Designing an antibody Fv against a Rap1a domain protein

The target is a Rap1a immunity protein domain-containing protein from Alphaproteobacteria, and the sequence used here may be just one domain of it: MEGRDRYTYVAGIVEGLAHARFVKDAKDTQGRACIYTWFYNDKATIQKIYEAFERYPGTLPGAIVGALAATKCGV

The site is largely helical, with adjoining loops, and mixes charged side chains with nonpolar surface. Facing it is an antibody Fv, with a heavy chain (HC) and a light chain (LC), which starts as: VH: EVQLQESGTELVKPGASVKISCKASGYTFTEYFMHWVKQRPEQGLEWIGYIDPENGNTKYNEKFKVKATLTADQSSSTAYMQLNSLTSEDSAVYFCKRQHDILDDGDYWGQGTTLTVSS VL: DIELTQSPSSLSASLGGKVTITCKASQDIGILLGWYQHKPGKGPRLLIHYTNHLLPGIPSRFRGSGSGRDYSFSISNLEGGDIATYYCLQFSPTLTFGGGTKLEIK

Computed backbone of the complex, before any changes:
Amino acid sequence: MEGRDRYTYVAGIVEGLAHARFVKDAKDTQGRACIYTWFYNDKATIQKIYEAFERYPGTLPGAIVGALAATKCGV
Amino acid sequence: EVQLQESGTELVKPGASVKISCKASGYTFTEYFMHWVKQRPEQGLEWIGYIDPENGNTKYNEKFKVKATLTADQSSSTAYMQLNSLTSEDSAVYFCKRQHDILDDGDYWGQGTTLTVSS
Amino acid sequence: DIELTQSPSSLSASLGGKVTITCKASQDIGILLGWYQHKPGKGPRLLIHYTNHLLPGIPSRFRGSGSGRDYSFSISNLEGGDIATYYCLQFSPTLTFGGGTKLEIK
Repeated sequence: MEGRDRYTYVAGIVEGLAHARFVKDAKDTQGRACIYTWFYNDKATIQKIYEAFERYPGTLPGAIVGALAATKCGV
Repeated sequence: EVQLQESGTELVKPGASVKISCKASGYTFTEYFMHWVKQRPEQGLEWIGYIDPENGNTKYNEKFKVKATLTADQSSSTAYMQLNSLTSEDSAVYFCKRQHDILDDGDYWGQGTTLTVSS
Repeated sequence: DIELTQSPSSLSASLGGKVTITCKASQDIGILLGWYQHKPGKGPRLLIHYTNHLLPGIPSRFRGSGSGRDYSFSISNLEGGDIATYYCLQFSPTLTFGGGTKLEIK
């Protein structure tokens, strides 16, 4: 998967997680906002995700991204 | 190397307060929550709460919400837990623990602070 | 609040044998479960994080598995150094510990 396509793939996962969090939180926006800030406003996040994909090739990408988001933003 | 250094063992009287410190080094202090955990032989491990050192936000286990107050000082990279109105039930080992990350090669705990509450 | 029900509370086994400990969560927690070893006089040691991933330096005779609400942990080829209390843990960002399992080796 090439660089721009890889980024877009990850961004899609993040947006799905953020929406699911918004629904889980009964439309409270704090968790969703945390996930967006974690991904879009911290330049290190995408590289951390790529490193985690390489370290855990047998783990589904959504589980990896979800675990990294949960470290900062909870569930 | 990540290190968490707690304050020393405390012997205190019932009704007093104590403030336990946890000094962090080897990582960026504000990037990870700091957790506190109570250990008693008969009760196992109990989560007390966490603090986000970046902004001071806390979350507590409801059991400890009145007992414990968590603070952090960014300038010294030190987290604190104050325990109030001490009773014999508060006698335990208290650990600080850095938030675990999927990319960590280890799990980082303080050495533990033994608190003894006796008359 | 998430609860973890760990079974059994104690085990006795022989050197070279195998034991299995289970942990059941009160709700779906996905991969957010780990396993700790705690020996008297030492701090807790994380063996397995994110359900089935060994921390560096942990021997492969330790295993974790599970998903959703049901998780298991096994130790094969038991050694005397495995005498400890073992805990499951749900983490990120709050922590919940199971009740623990005391392992004795004859």

Binder residues always carry HC or LC, and bare residue names belong to the target. Numbering runs sequentially along each chain and follows no antibody scheme. All structures and outcomes here are computed, so each verdict comes from a prediction and none from an experiment.

At the start, the third heavy-chain binding loop, CDR-H3, lays HC I102 against Y56 and L68, and HC L103 against K48, E51 and A52. Around them, HC D101, HC D105 and HC E54 form salt bridges with K48, R55 and K72 respectively. The light chain meets Y56, T59, A63, A67 and G74. Each round mutates the current lead, the best design so far, and is judged against it.

LC Y50, in CDR-L2, rests against A67. What happens when LC Y50->F removes its hydroxyl? The variant is predicted to bind worse and is dropped. It has no reliable modelled pose, so contacts cannot tell us why the hydroxyl matters in this setting.

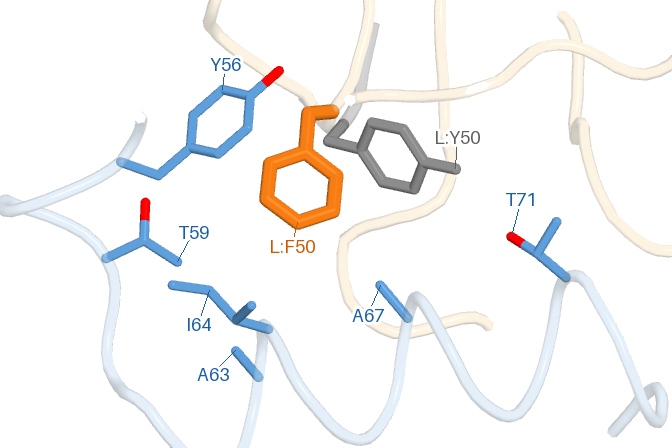
LC Y50->F near Y56, T59 and A67, with the old side chain gray, the new one orange and target residues blue. Throughout, dashed lines are the polar contacts of just the one model drawn; some don't hold up in repeat predictions, and the text doesn't count them.

HC I102 lies on Y56 and L68 and makes a backbone hydrogen bond to Y56, while LC S92, in CDR-L3, grazes A70 and V75. How do HC I102->L and LC S92->W fare together? Predicted binding is worse, and the complex becomes uncertain. Leucine's different branching may fit poorly, or tryptophan may be too large. The starting design stays.

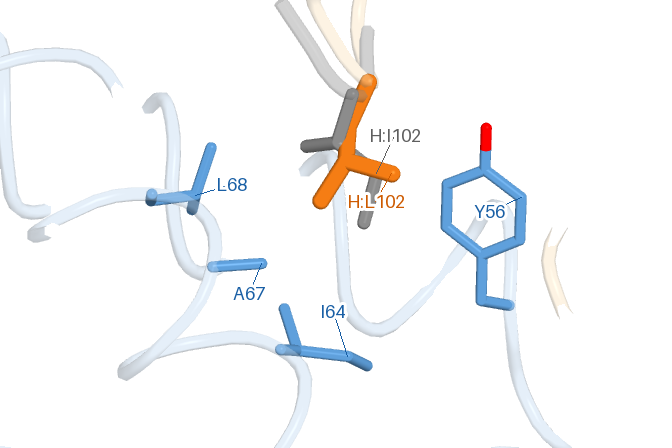
HC I102->L beside Y56, I64, A67 and L68.

What if HC D101->I trades the CDR-H3 salt bridge to K48 for a hydrophobic side chain? Predicted binding is about the same, and the mutation is not kept. The isoleucine settles against T71. Either that contact compensates, or the salt bridge contributes little, as is common for charges exposed to water.

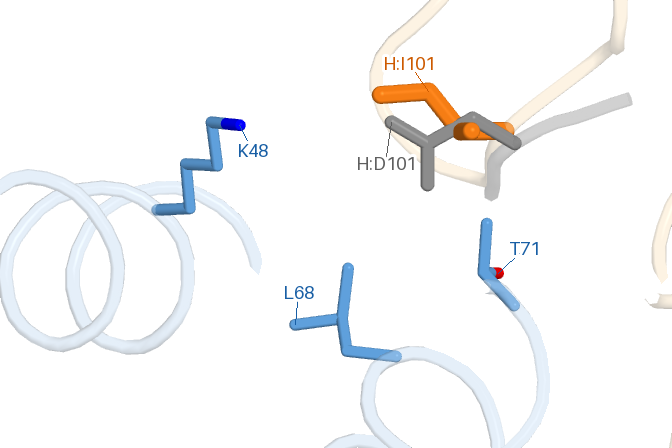
HC D101->I with K48, L68 and T71.

HC D52, in CDR-H2, just reaches K72, and LC I31, in CDR-L1, covers A63 and A67. What do HC D52->R and LC I31->R do? The pair is predicted to bind better and becomes the current lead. The contacts do not explain it: HC R52 sits near the like charge of K72, and LC R31 only brushes T59. LC Y50 gains contact with Y56 and LC P93 with V75, but the K48 salt bridge and the hydrogen bond from LC H53 to T59 disappear. Neither arginine can be credited alone.

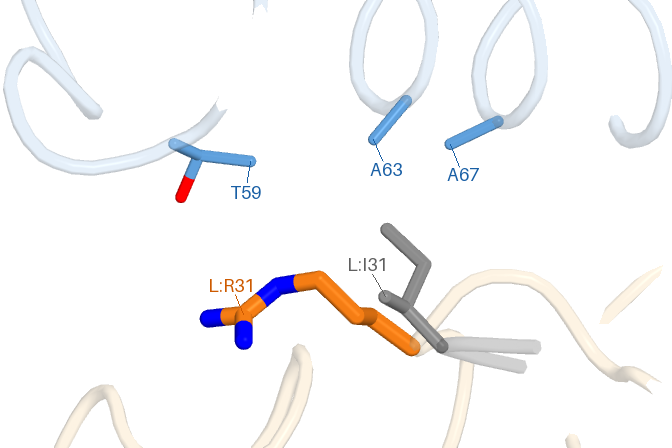
LC I31->R near T59, A63 and A67.

HC N57, in CDR-H2, has no steady partner, whereas HC Q99, in CDR-H3, leans on T71. Where do HC N57->D and HC Q99->M take us? To a design predicted to bind far worse, with no dependable pose, and both are discarded. Losing the polar amide beside T71 is a possible cause, though this round cannot separate the two mutations.

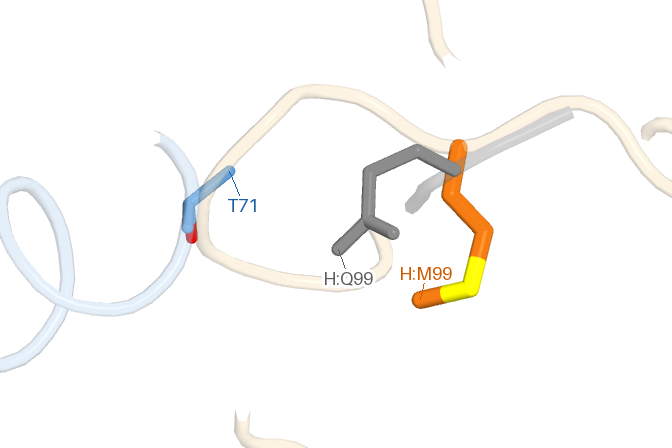
HC Q99->M beside T71, with the variant laid onto the earlier design's pose.

Suppose HC Q99->Y alone replaces that same glutamine against T71. How does a ring do? It too is predicted to bind far worse, and the antibody cannot be placed with confidence. With methionine and tyrosine both faring badly, the position may need glutamine's slim shape and polar tip. HC Q99 stays.

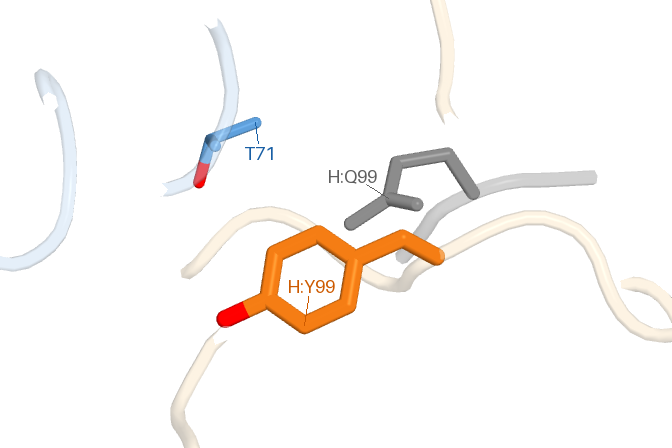
HC Q99->Y beside T71.

HC L103 nestles against K48, E51 and A52, with a backbone hydrogen bond to R55. What comes of enlarging it, HC L103->W? The design is predicted to bind worse, so leucine remains. Tryptophan reaches A52, Y56, I64, A67 and L68 and hydrogen bonds to the I64 backbone, but the pose shifts and HC I102 loses its hold on Y56. The large ring seems to gain its contacts at its neighbour's expense.

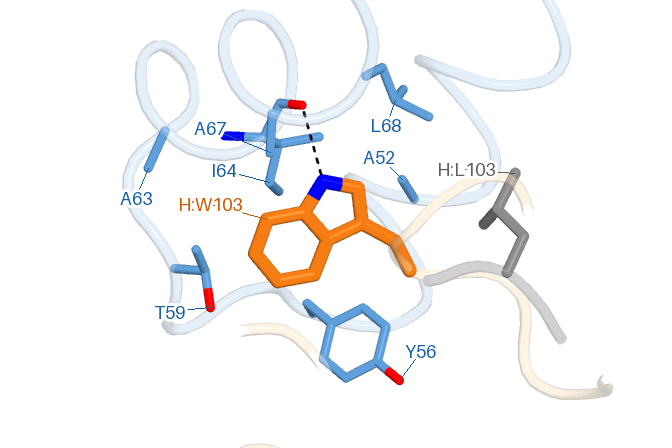
HC L103->W among A52, Y56, I64, A67 and L68.

In the current lead, with its two new arginines, LC Y50 touches Y56, T59 and A67. What does LC Y50->F do here? This time it is predicted to bind better, and it is kept. Phenylalanine holds Y56 and T59, while LC R31 gains packing with G58, LC H49 with Y56 and LC H53 with R55. Shedding the hydroxyl perhaps lets the light chain settle closer in this background. One mutation can have opposite effects in different sequences.

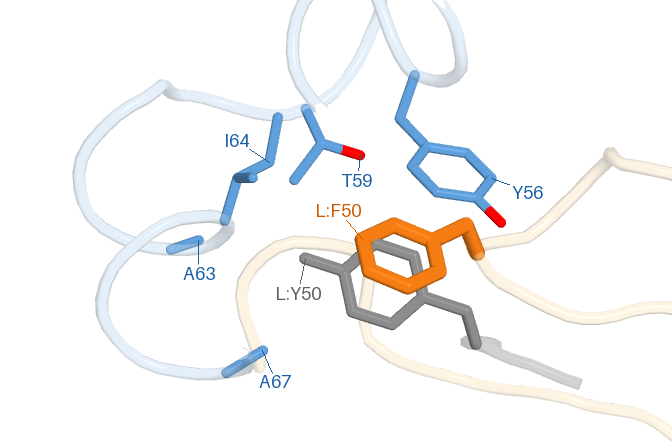
LC Y50->F with Y56, T59, A63, I64 and A67.

The heavy chain has its own tyrosine, HC Y50 in CDR-H2, which hydrogen bonds to the V75 backbone. What would you expect from HC Y50->F? Binding is predicted to be worse, and the tyrosine is retained. Phenylalanine finds no lasting contact, which suggests that the hydroxyl anchors this edge. Other contacts rearrange too, with gains at T71 and A67 and losses at G74 and G58.

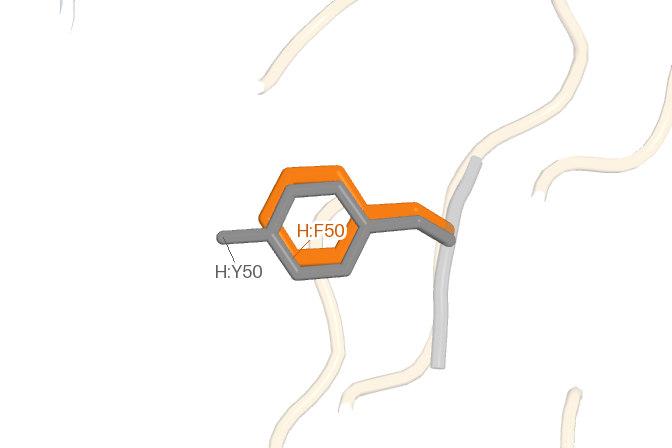
HC Y50->F, with the old binder laid onto the new pose.

LC H53, in CDR-L2, lies against R55 and Y56. How does that surface take LC H53->W? The variant is predicted to bind far worse and is set aside. No trustworthy pose emerges, but a double ring may overfill a space that suits histidine.

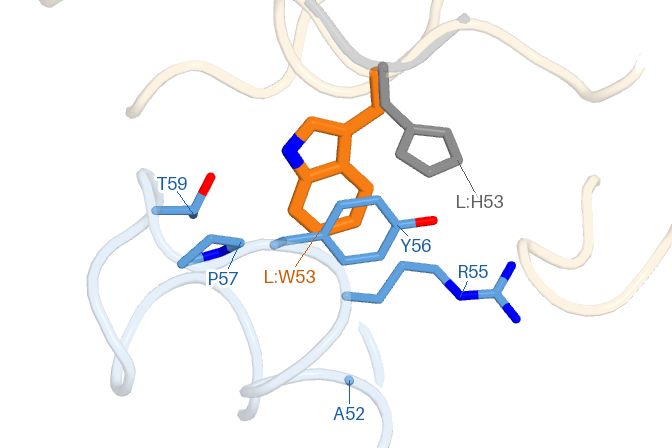
LC H53->W near R55, Y56 and T59, with the variant laid onto the earlier design's pose.

Nearby, LC F50 covers Y56 and T59. What about a positive charge there, LC F50->R? The prediction is far worse binding, with no settled complex, so phenylalanine stays. This patch probably wants an aromatic ring, and burying arginine without an acidic partner is generally costly.

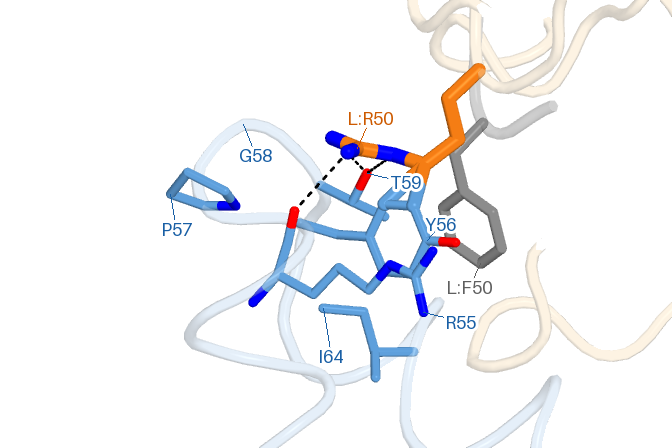
LC F50->R beside R55, Y56, G58 and T59.

HC Y50 bonds to the V75 backbone, HC L103 sits on K48, E51 and A52, and LC L32, in CDR-L1, skims A63 and A67. What follows from HC Y50->W, HC L103->N and LC L32->I at once? The trio is predicted to bind far worse, yields no convincing pose and is dropped. It removes both a bonding hydroxyl and a hydrophobic contact, but the blame cannot be divided.

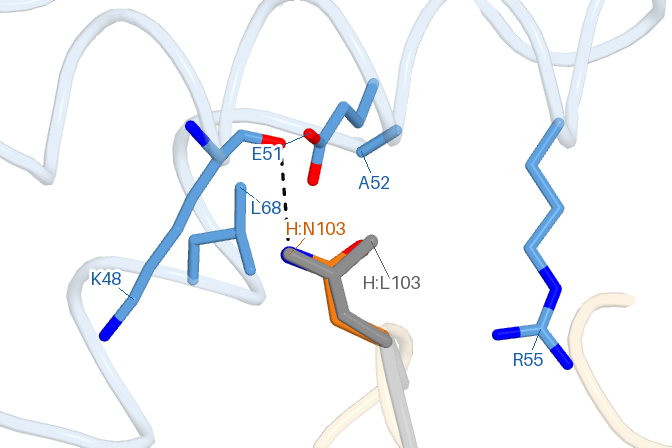
HC L103->N with K48, E51, A52 and R55.

HC R52 now only grazes C34, K72 and C73, while LC R31 lies on G58 and hydrogen bonds to its backbone. What if HC R52->A and LC R31->W replace both? The result is predicted to bind worse, and the arginines remain. Neither new residue keeps a steady contact. Losing the G58 bond is a plausible cause, which a regained salt bridge from HC E54 to K72 apparently does not offset, but either mutation could be responsible.

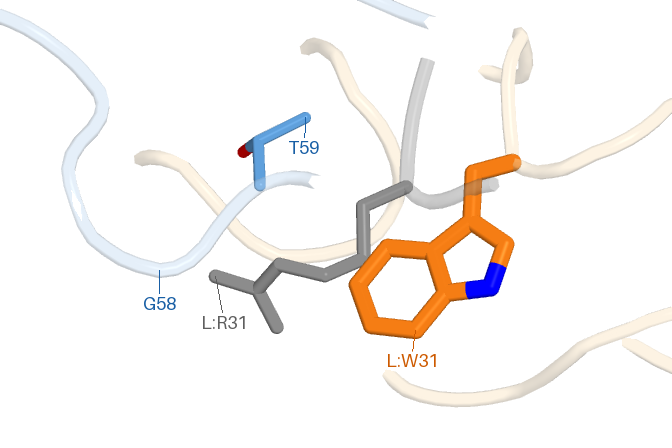
LC R31->W near G58 and T59.

HC N57 still has no regular contact with the target. How does HC N57->D do by itself? It is predicted to bind better and joins the current lead. Aspartate makes no steady contact either, although HC I102 gains a backbone hydrogen bond to R55. The cause is unclear, and a longer-range charge effect is only a guess. The result does point toward HC Q99->M as the trouble in the earlier pair, though the background has since changed.

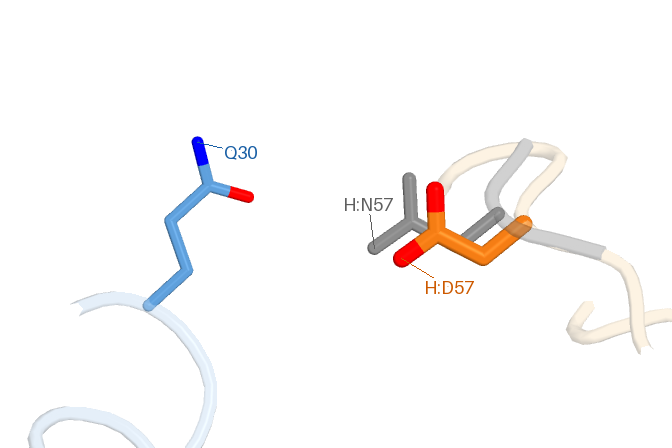
HC N57->D with the target's Q30.

In CDR-H3, HC H100 has no stable contact and HC D104 brushes R55, while LC G30, in CDR-L1, just reaches T59 and A63. What do HC H100->E, HC D104->M and LC G30->H amount to? Predicted binding is essentially unchanged, and none is adopted. LC H30 rests on A63, while HC E100 and HC M104 only graze T71 and R55 respectively. HC D101 recovers the K48 salt bridge as HC F33 and HC R52 lose contacts, so gains and losses may cancel.

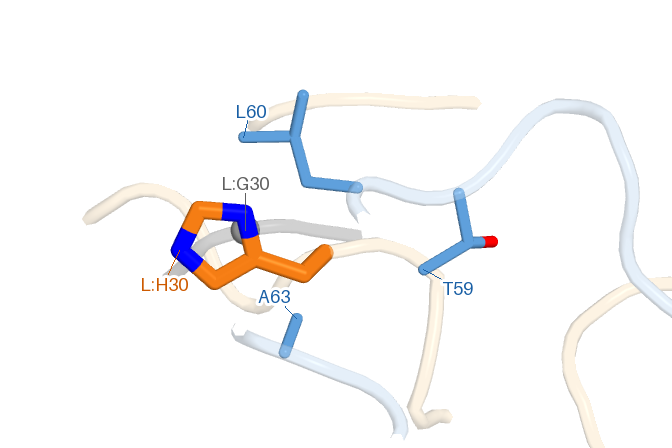
LC G30->H beside T59, L60 and A63.

HC E54, in CDR-H2, once paired with K72 but has no steady contact in the current lead. What does HC E54->G do? It is predicted to bind far worse, so glutamate stays. Glycine makes no lasting contact either. HC E31 picks up K48 and K72, but HC Y50 loses V75, HC R52 loses C73 and HC F33 loses T71. Glycine's flexibility may unsettle the loop, or the lost charge may matter at a distance.

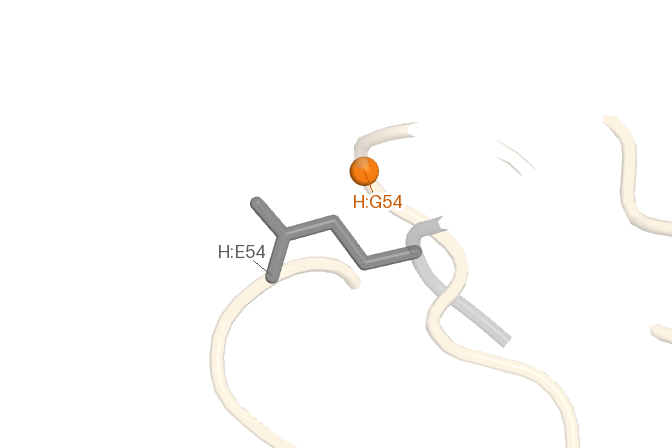
HC E54->G, with no target residue close enough to be drawn.

HC H100 still lacks a steady partner, HC D105 pairs with R55, and LC P93, in CDR-L3, presses on A70 and V75. How do HC H100->E, HC D105->E and LC P93->G turn out? Together they are predicted to bind better, and all are kept. HC E105 preserves the salt bridge, HC E100 skims T71, and LC G93 only brushes A70 and V75. HC I102 spreads onto A67 and T71, and HC F33 trades T71 for C73, while HC R52 loses its hold on K72 and C73. A longer acid or a more pliable CDR-L3 may help CDR-H3 seat itself, but no mutation is isolated.

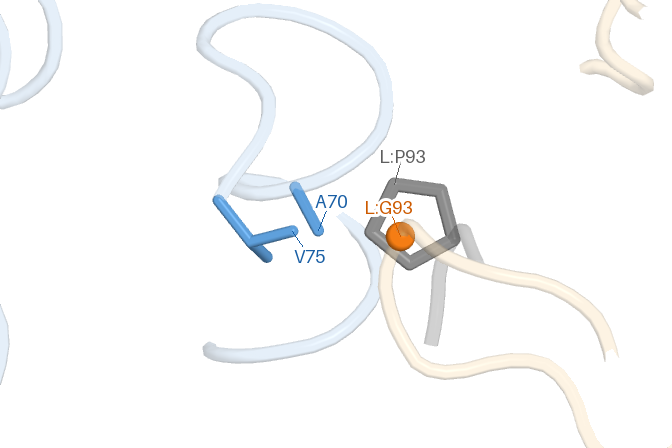
LC P93->G near A70 and V75.

That design is the best overall, with a confidently modelled interface, and it is predicted to bind far better than the start. It carries HC D52->R, HC N57->D, HC H100->E, HC D105->E, LC I31->R, LC Y50->F and LC P93->G: VH: EVQLQESGTELVKPGASVKISCKASGYTFTEYFMHWVKQRPEQGLEWIGYIRPENGDTKYNEKFKVKATLTADQSSSTAYMQLNSLTSEDSAVYFCKRQEDILDEGDYWGQGTTLTVSS VL: DIELTQSPSSLSASLGGKVTITCKASQDIGRLLGWYQHKPGKGPRLLIHFTNHLLPGIPSRFRGSGSGRDYSFSISNLEGGDIATYYCLQFSGTLTFGGGTKLEIK

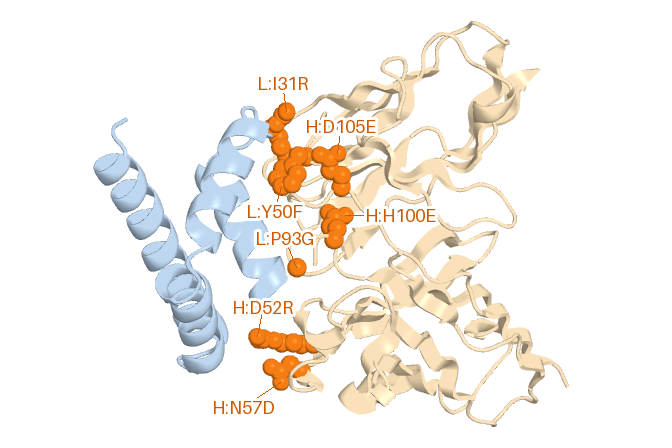
The whole final complex, target pale blue and binder pale orange, with side chains that differ from the start as orange spheres.

So what does this target want? At the centre, the predictions favor medium-sized aliphatic side chains: HC I102 on Y56, A67, L68 and T71, and HC L103 on K48, E51, A52 and R55, each adding a backbone hydrogen bond. Beside them they favor an acid at HC 105 for R55 and glutamine at HC 99 against T71. Y56 is best flanked by modest rings, LC H53 and LC F50, with phenylalanine preferred to tyrosine only after the arginine pair arrives. At the edges, HC F33 covers K72 through G74, LC L32 meets A67, and HC Y50 and LC R31 offer hydrogen bonds to the backbone at V75 and G58.

The predictions disfavor tryptophan at HC 103 or LC 53, arginine at LC 50, replacing HC Q99 and removing the HC Y50 hydroxyl, while the K48 salt bridge appears dispensable. They also favor acids at HC 54 and HC 57, where neither makes a steady contact, so a residue that looks idle is not necessarily free to change.